# Side-chain replacements in a minibinder against an HNH endonuclease

The target is an HNH endonuclease from the Terrabacteria group, possibly a single domain of it.

Target sequence: MTRVYIQAGLRRVVYKRAGGKCEYCLLQEDDTSFTHHYEHVIPLRHGGATTANNLALACLECNLAKGTDLTTFDPLDGNITRLFSPRTDQWDEHFELKNAMIEGKTAIGRATVYFLRFNDPLRMIQRQALIRIGRYP

Starting binder sequence: NLLQALKMFVGTERSTGKFDPGLRKEILSLIRAAFPDVSDEEFDETLKEAEAEVDRMLAEKRR

A model of the two together, with the target as the first chain:
Amino acid sequence: MTRVYIQAGLRRVVYKRAGGKCEYCLLQEDDTSFTHHYEHVIPLRHGGATTANNLALACLECNLAKGTDLTTFDPLDGNITRLFSPRTDQWDEHFELKNAMIEGKTAIGRATVYFLRFNDPLRMIQRQALIRIGRYP
Amino acid sequence: NLLQALKMFVGTERSTGKFDPGLRKEILSLIRAAFPDVSDEEFDETLKEAEAEVDRMLAEKRR
Repeated sequence: MTRVYIQAGLRRVVYKRAGGKCEYCLLQEDDTSFTHHYEHVIPLRHGGATTANNLALACLECNLAKGTDLTTFDPLDGNITRLFSPRTDQWDEHFELKNAMIEGKTAIGRATVYFLRFNDPLRMIQRQALIRIGRYP
Repeated sequence: NLLQALKMFVGTERSTGKFDPGLRKEILSLIRAAFPDVSDEEFDETLKEAEAEVDRMLAEKRR
């Protein structure tokens, strides 16, 4: 499998647009030792283009968990539902931050919280720490 | 696993520079509680390993 090169100019546009935050869980890259990834919202294998309107900045954990998937199951009702898209969806429509927990407000939000593992205990501990020092969200 | 958990916290601690000793102790206690089967010695050794790895990662990231 060949990885597509993303030009530096395109990466700078995507990074600046995101404000350095993971566009899924809102973690600031500058607040972690890991680098954020430039990911295709619609994966290459599904015909996604390497353009600003199909790229998102994602933290290591969200990038690994999402992989090349576009859908999963809503944990509330078991129905197939699509994942949140930073390019077409509004974060506040689908998620609410309750202390360190990111809660899904819709089928898309719940599926995304579950599939991207936003609320794994260690991720919530990291958010607790950042909230305590005024760095999250 | 424990190493990854500690790297996540230490990475944030080092990157922000905003964790006083009391807050550091609180967060480490939360992480410690998440791994009840790990000895205190293994926890402390893994914390030292995490700190060394984070220092290398930040040097690479900031280059």

All structures and effects on binding described here are computed predictions, not measurements.

## K18F

The first parent, meaning the best design so far, is the starting binder. Its loop residue Lys18, which rests against target Ile133 and Arg135, is replaced with phenylalanine. Predicted binding is greatly diminished, and the parent is kept. The ring touches the same partners, but binder Met8 loses target Arg123, and binder Ile27 takes over from Ile31 against target Ile125. The rigid ring may shift how the binder sits.

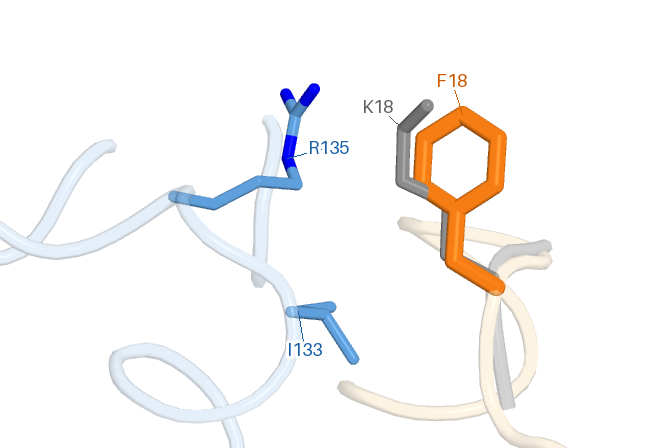
K18F with target Ile133 and Arg135, showing the old side chain in gray, the new one in orange and target residues in blue. In every panel, a dashed line is a polar contact in that particular model; only those that persist from model to model count as bonds in the text.

## S15Y

Binder Ser15, in helix 1, lies against target Asp31 and Thr32 and hydrogen-bonds to the Thr32 backbone. When it becomes tyrosine, modelled binding gets much worse. Tyr15 reaches target Asp30 instead, and binder Thr16 loses target Asp31. The space beside this target loop is probably too tight for a ring.

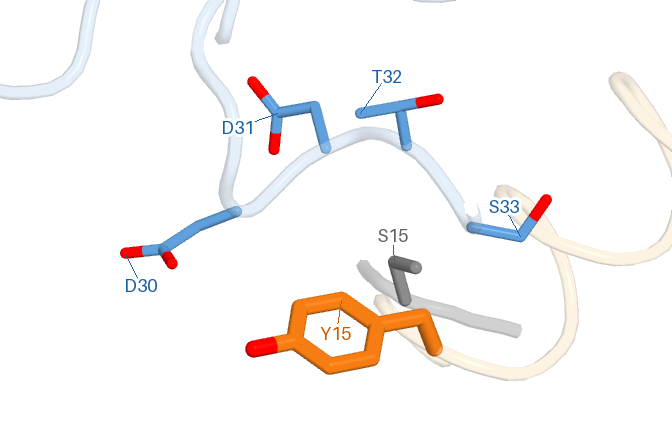
S15Y with target Asp30, Asp31, Thr32 and Ser33.

## S15F

Phenylalanine now replaces the same serine, beside target Asp31 and Thr32. The computed verdict is strongly unfavorable. This ring also moves to target Asp30, and binder Lys61 loses its hydrogen bond to the target Glu29 backbone. Both aromatic residues fare badly, which implicates their bulk rather than tyrosine's hydroxyl.

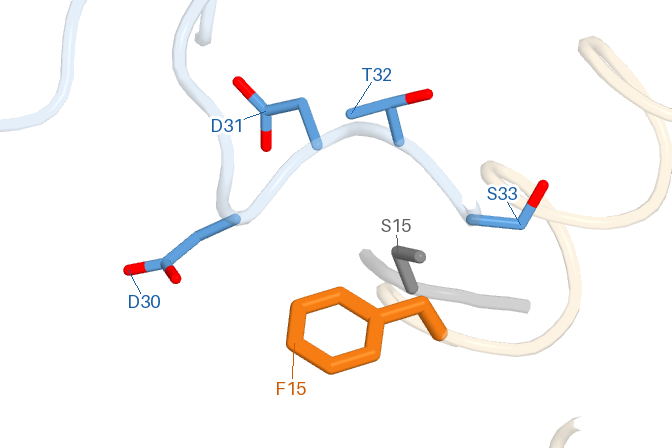
S15F beside the target stretch from Asp30 to Ser33.

## Q4Y

Binder Gln4, in helix 1, only grazes target Phe34. With tyrosine in its place, the binder is expected to bind better, and this design becomes the parent. Tyr4 sits against target Phe34 and Glu61 and hydrogen-bonds to Glu61, while binder Lys18 loses target Arg135. Tyrosine likely suits this mixed surface because it offers a ring to the aromatic neighbor and a hydroxyl to the acidic one.

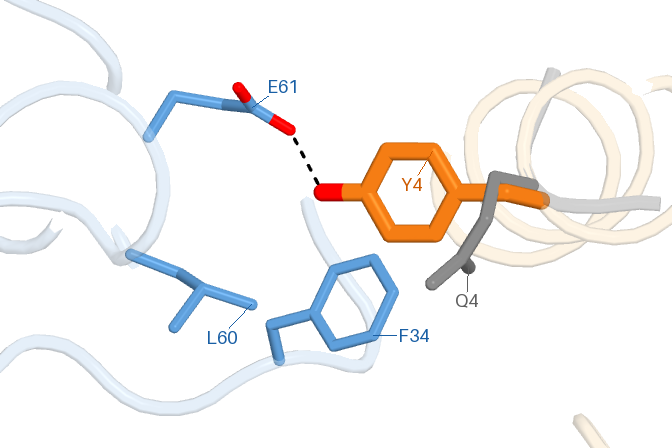
Q4Y with target Phe34, Leu60 and Glu61.

## S15A

On the new parent, alanine replaces Ser15, removing the hydroxyl next to target Asp31 and Thr32. The prediction is a neutral change, so serine stays. Ala15 still touches both residues, without the hydrogen bond. Small size appears to matter more here than that bond.

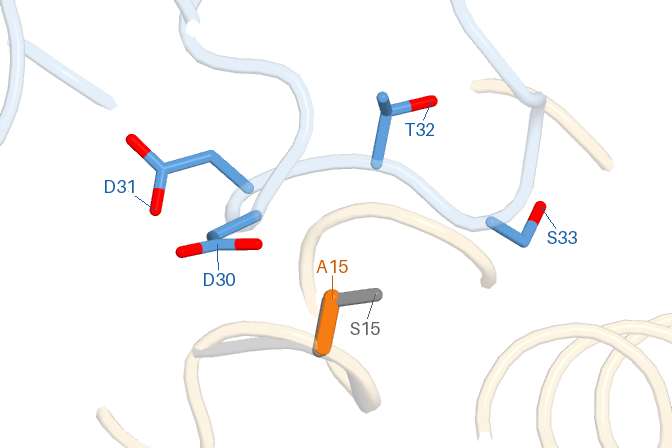
S15A with target Asp30, Asp31, Thr32 and Ser33.

## A5L

Binder Ala5, which meets target Leu122 from helix 1, is enlarged to leucine. The replacement is predicted to be highly unfavorable for binding. Leu5 still meets Leu122, and binder Phe9 gains target Ala129, but binder Leu30 parts from target Ile125. The larger side chain may act as a wedge where the helices already fit closely.

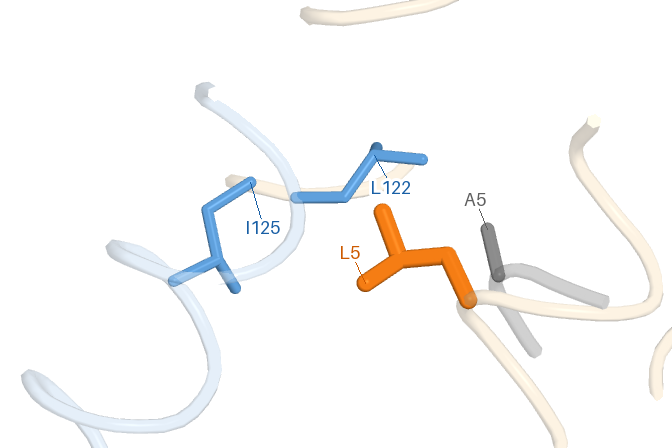
A5L with target Leu122 and Ile125.

## T16L

Here leucine replaces binder Thr16, a helix 1 residue touching target Asp31 and Ile133. Computed binding is sharply diminished. Leu16 keeps those partners and adds target Arg135, while binder Lys18 loses target Ile133. Leucine may crowd its neighbor or shield charged groups from water, so an added contact need not be a gain.

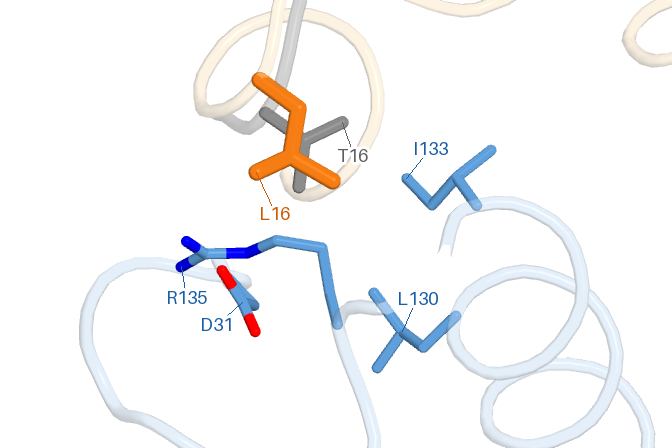
T16L with target Asp31, Leu130, Ile133 and Arg135.

## K18L

In the current parent, loop residue Lys18 touches only target Ile133. When leucine replaces it, predicted binding stays about where it was, and lysine is retained. Leu18 contacts target Ile133 and Arg135. The positive charge seems dispensable, suggesting that phenylalanine's difficulty lies in its shape, although that design has a different parent.

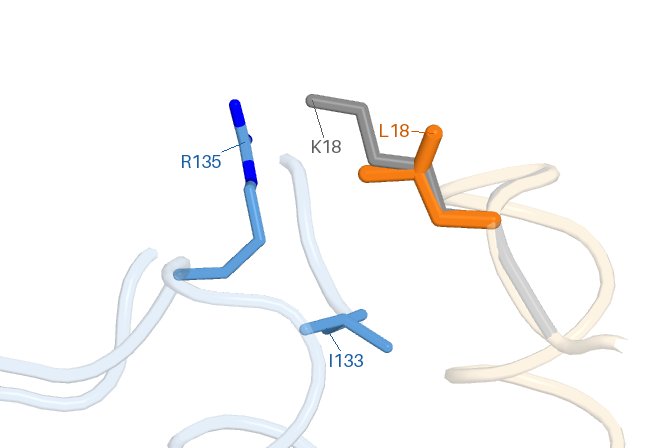
K18L with target Ile133 and Arg135.

## K61M

Binder Lys61, in helix 3, hydrogen-bonds to the backbone of target Glu29, Thr32 and Phe34. Methionine is evaluated in its place, and the prediction is strongly unfavorable. Met61 makes no stable contact with the target. Lysine's ammonium group can donate hydrogen bonds to backbone carbonyls, and methionine, though similarly long and flexible, cannot. The design has probably lost an anchor.

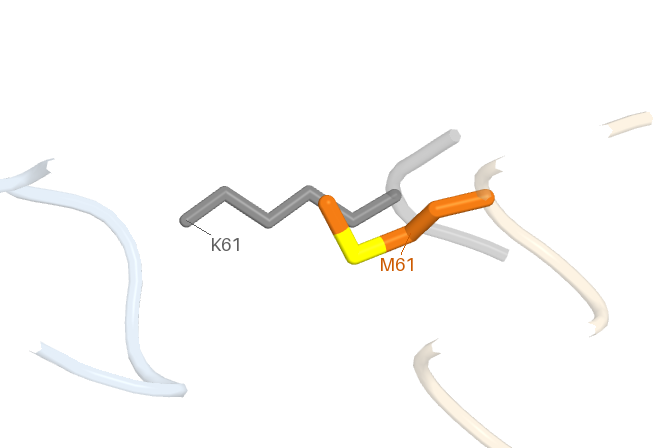
K61M, with the old binder laid onto the new pose and no target residue close enough to draw.

## K7P

Binder Lys7 leans on target Phe34 from helix 1. With proline there, the binder is expected to bind less well. Pro7 merely brushes target Ser33. Besides giving up the Phe34 contact, proline lacks the backbone amide hydrogen used in helical bonding and may distort the helix.

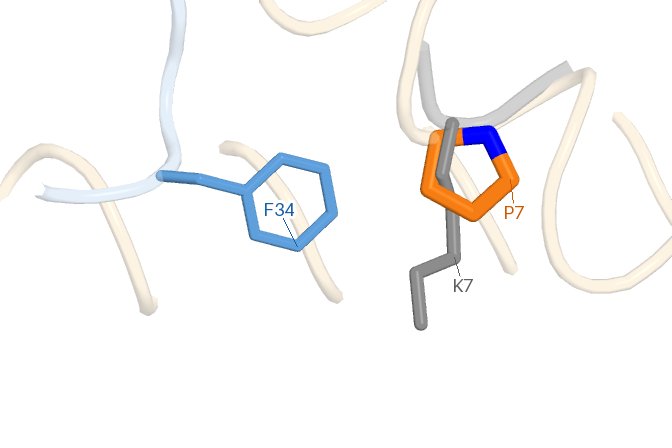
K7P with target Phe34.

## F35H

Binder Phe35, a loop residue lying against target Leu122, becomes histidine. The modelled result is essentially neutral, and the parent stands. His35 has no persistent target contact, while binder Met8 picks up target Glu61. Either the phenylalanine contact contributes little or the new contact offsets its loss.

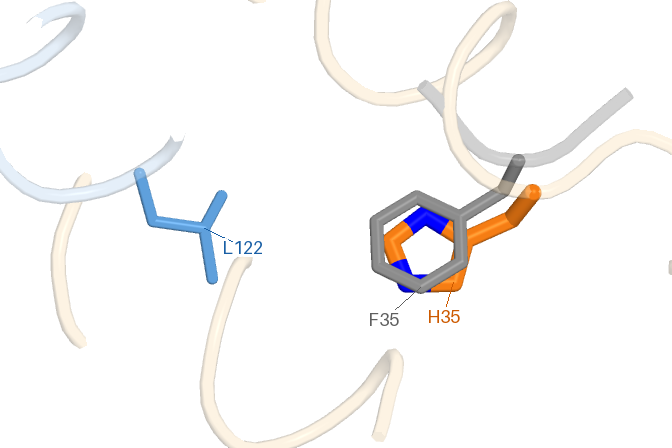
F35H with target Leu122.

## L23E

Binder Leu23, in helix 2, rests on target Arg132 and is replaced with glutamate. The replacement is computed to be unfavorable for binding. Glu23 still touches the arginine but forms no salt bridge with it. Binder Glu26 already pairs with that arginine, so another acid may bring repulsion while giving up hydrophobic surface.

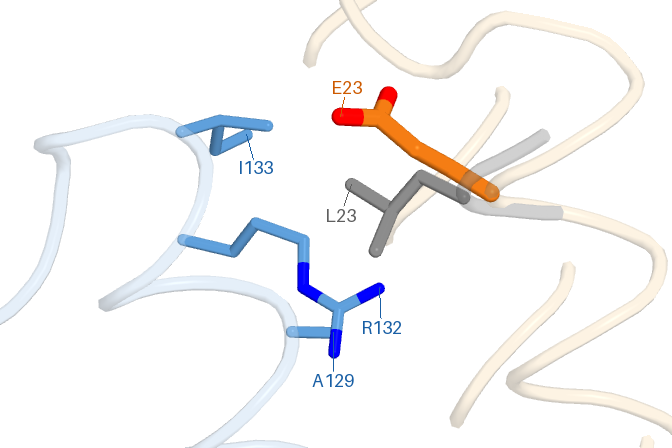
L23E with target Ala129, Arg132 and Ile133.

## K61F

Here phenylalanine is examined in place of binder Lys61, which bonds to the backbone of target Glu29, Thr32 and Phe34. Predicted binding is greatly reduced. Phe61 finds no lasting partner, binder Ser15 loses target Thr32, and binder Met57 loses target Phe34. As with methionine, the missing hydrogen bonds are the likely cause, and here the neighboring contacts loosen too.

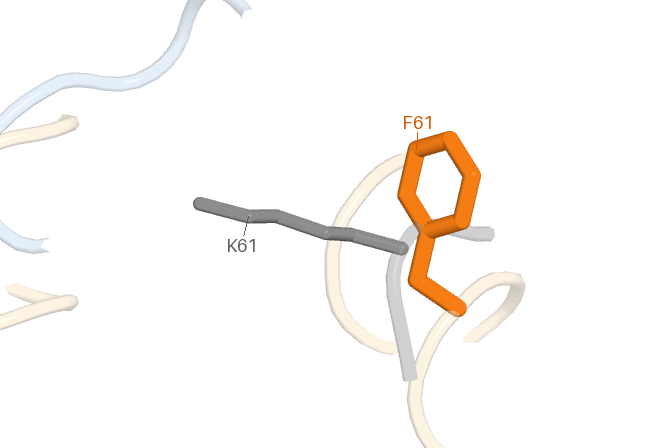
K61F, with the old binder overlaid on the new pose and no target residue near enough to show.

## F19T

Binder Phe19 reaches from its loop to target Ala129 and Ile133. When it shrinks to threonine, computed binding hardly moves, and the replacement is not carried forward. Thr19 has no stable target contact, but binder Phe9 now meets Ala129, which may compensate for the missing ring.

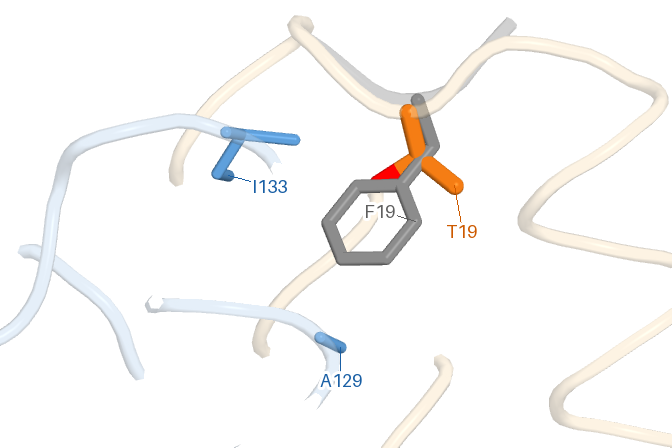
F19T with target Ala129 and Ile133.

## F19R

Arginine is evaluated in place of the same Phe19, over target Ala129 and Ile133. The modelled effect is strongly unfavorable. Arg19 holds no target residue steadily. Among other shifts, binder Glu26 gains a hydrogen bond to target Gln128 and binder Phe35 loses target Leu122. Since threonine is tolerated, losing the ring is not a sufficient explanation. A long cationic side chain may be unwelcome near target Arg132 and Arg135.

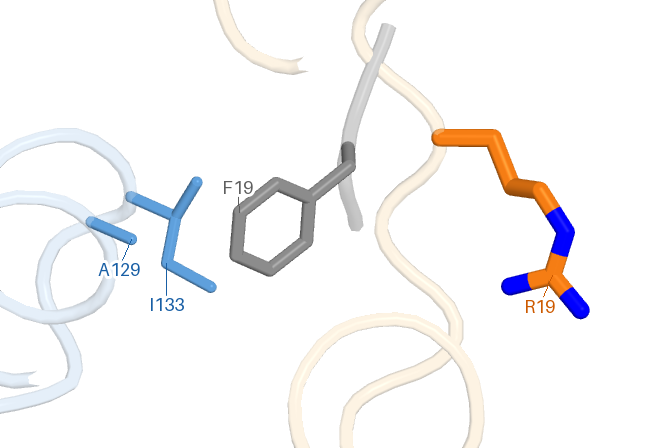
F19R with target Ala129 and Ile133.

## E26D

Binder Glu26, in helix 2, forms a salt bridge with target Arg132. With the shorter aspartate in place, the binder is expected to bind about equally well, so glutamate stays. Asp26 preserves the bridge, presumably because the flexible arginine can reach either acid.

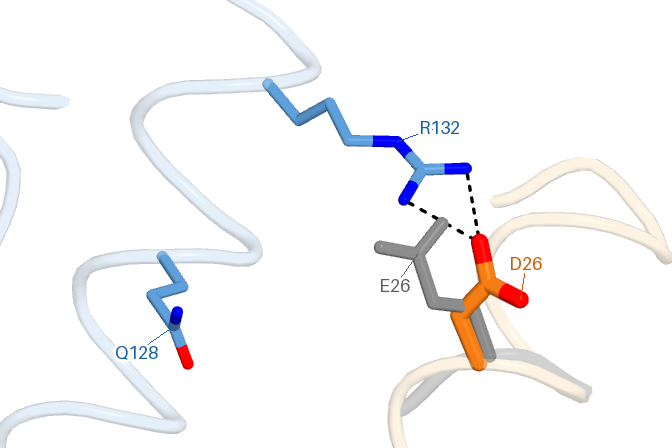
E26D with target Gln128 and Arg132.

## M8A

Binder Met8, in helix 1, contacts target Arg123 and Gln126 and is trimmed to alanine. In sum, the predicted change is neutral, and the parent is kept. Ala8 hydrogen-bonds to Gln126 through its own backbone, and binder Phe9 gains target Ala129. These contacts may make up for the lost side chain.

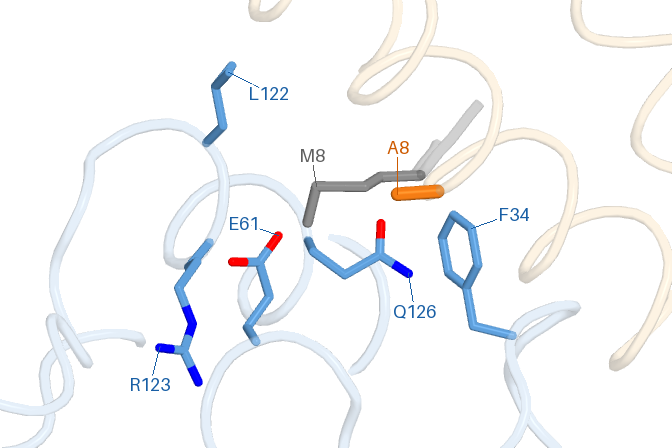
M8A with target Phe34, Glu61, Leu122, Arg123 and Gln126.

## S15T

Threonine adds a methyl group to binder Ser15, which touches target Asp31 and bonds to the backbone of target Thr32. The replacement is predicted to be very unfavorable for binding. Thr15 hydrogen-bonds to the backbone of both residues, yet binder Lys61 loses its bond to target Glu29. Even a small branch may displace the target loop, consistent with the tolerance for alanine and the penalty for rings.

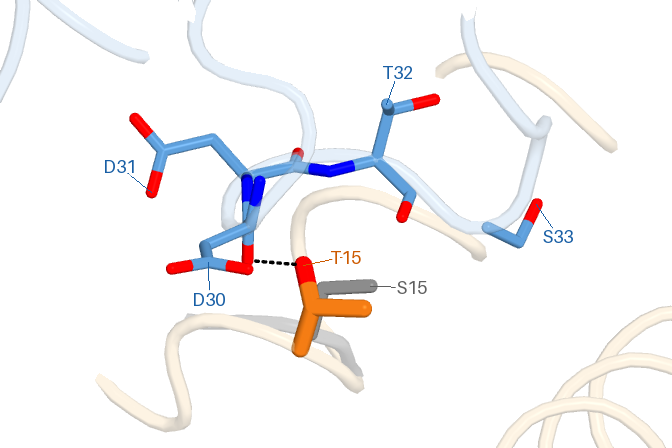
S15T with target Asp30, Asp31, Thr32 and Ser33.

## I27S

Here serine replaces binder Ile27, which sits against target Ala129 from helix 2. Predicted binding is enhanced, and the replacement is kept. Ser27 only skims target Ile125 and Ala129, but contacts appear elsewhere: binder Met8 with target Glu61, binder Thr12 with target Gln126, and binder Leu23 with target Ala129. Removing a branched side chain may let the surrounding surfaces settle closer together.

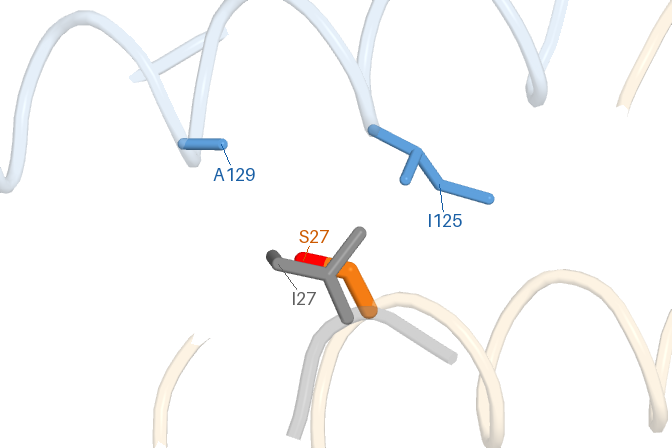
I27S with target Ile125 and Ala129.

## The final design: Q4Y+I27S

The best design overall carries Q4Y+I27S. It is predicted to bind better than the starting binder, and its interface is modelled with confidence.

Final binder sequence: NLLYALKMFVGTERSTGKFDPGLRKESLSLIRAAFPDVSDEEFDETLKEAEAEVDRMLAEKRR

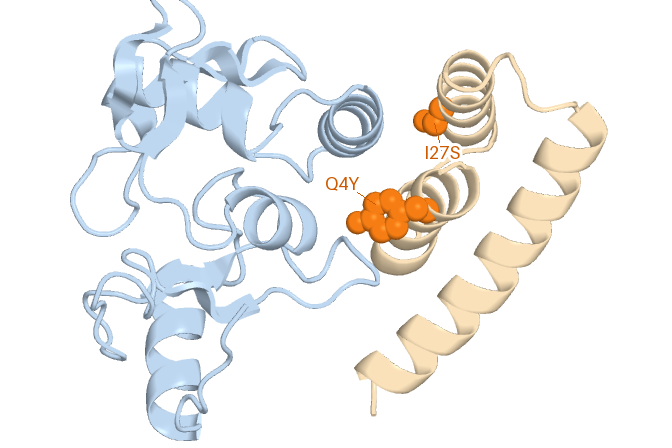
The whole final complex, with the target in pale blue, the binder in pale orange and the Q4Y+I27S side chains as orange spheres.

## What this target wants from a binder

Along the target loop from Glu29 to Phe34, the predictions favor hydrogen bonds to the backbone and a close fit. Binder position 61 does best with lysine, for which neither hydrophobic replacement substitutes. Position 15 calls for a small, unbranched residue, serine or alanine, and position 16 prefers threonine to leucine. There is room for more bulk at binder position 4, where tyrosine spans target Phe34, Leu60 and Glu61 in the final model.

Along the target helix from Leu122 to Ile133, the predictions favor small residues at binder positions 5 and 27, and leucine over glutamate at 23. Either acid at 26 pairs with target Arg132. Binder Thr12 links both regions by hydrogen-bonding to target Asp31 and Gln126, though no replacement tests its importance. Binder positions 8, 18, 19 and 35 are more forgiving, individually accepting alanine, leucine, threonine and histidine, respectively.

The predictions argue against a ring at binder position 15 or 18, threonine at 15, leucine at 5 or 16, proline at 7, arginine at 19, and losing the hydrogen-bond donor at 61. They favor adding size where a side chain falls short of a suitable partner, and keeping residues small where the surfaces already meet closely.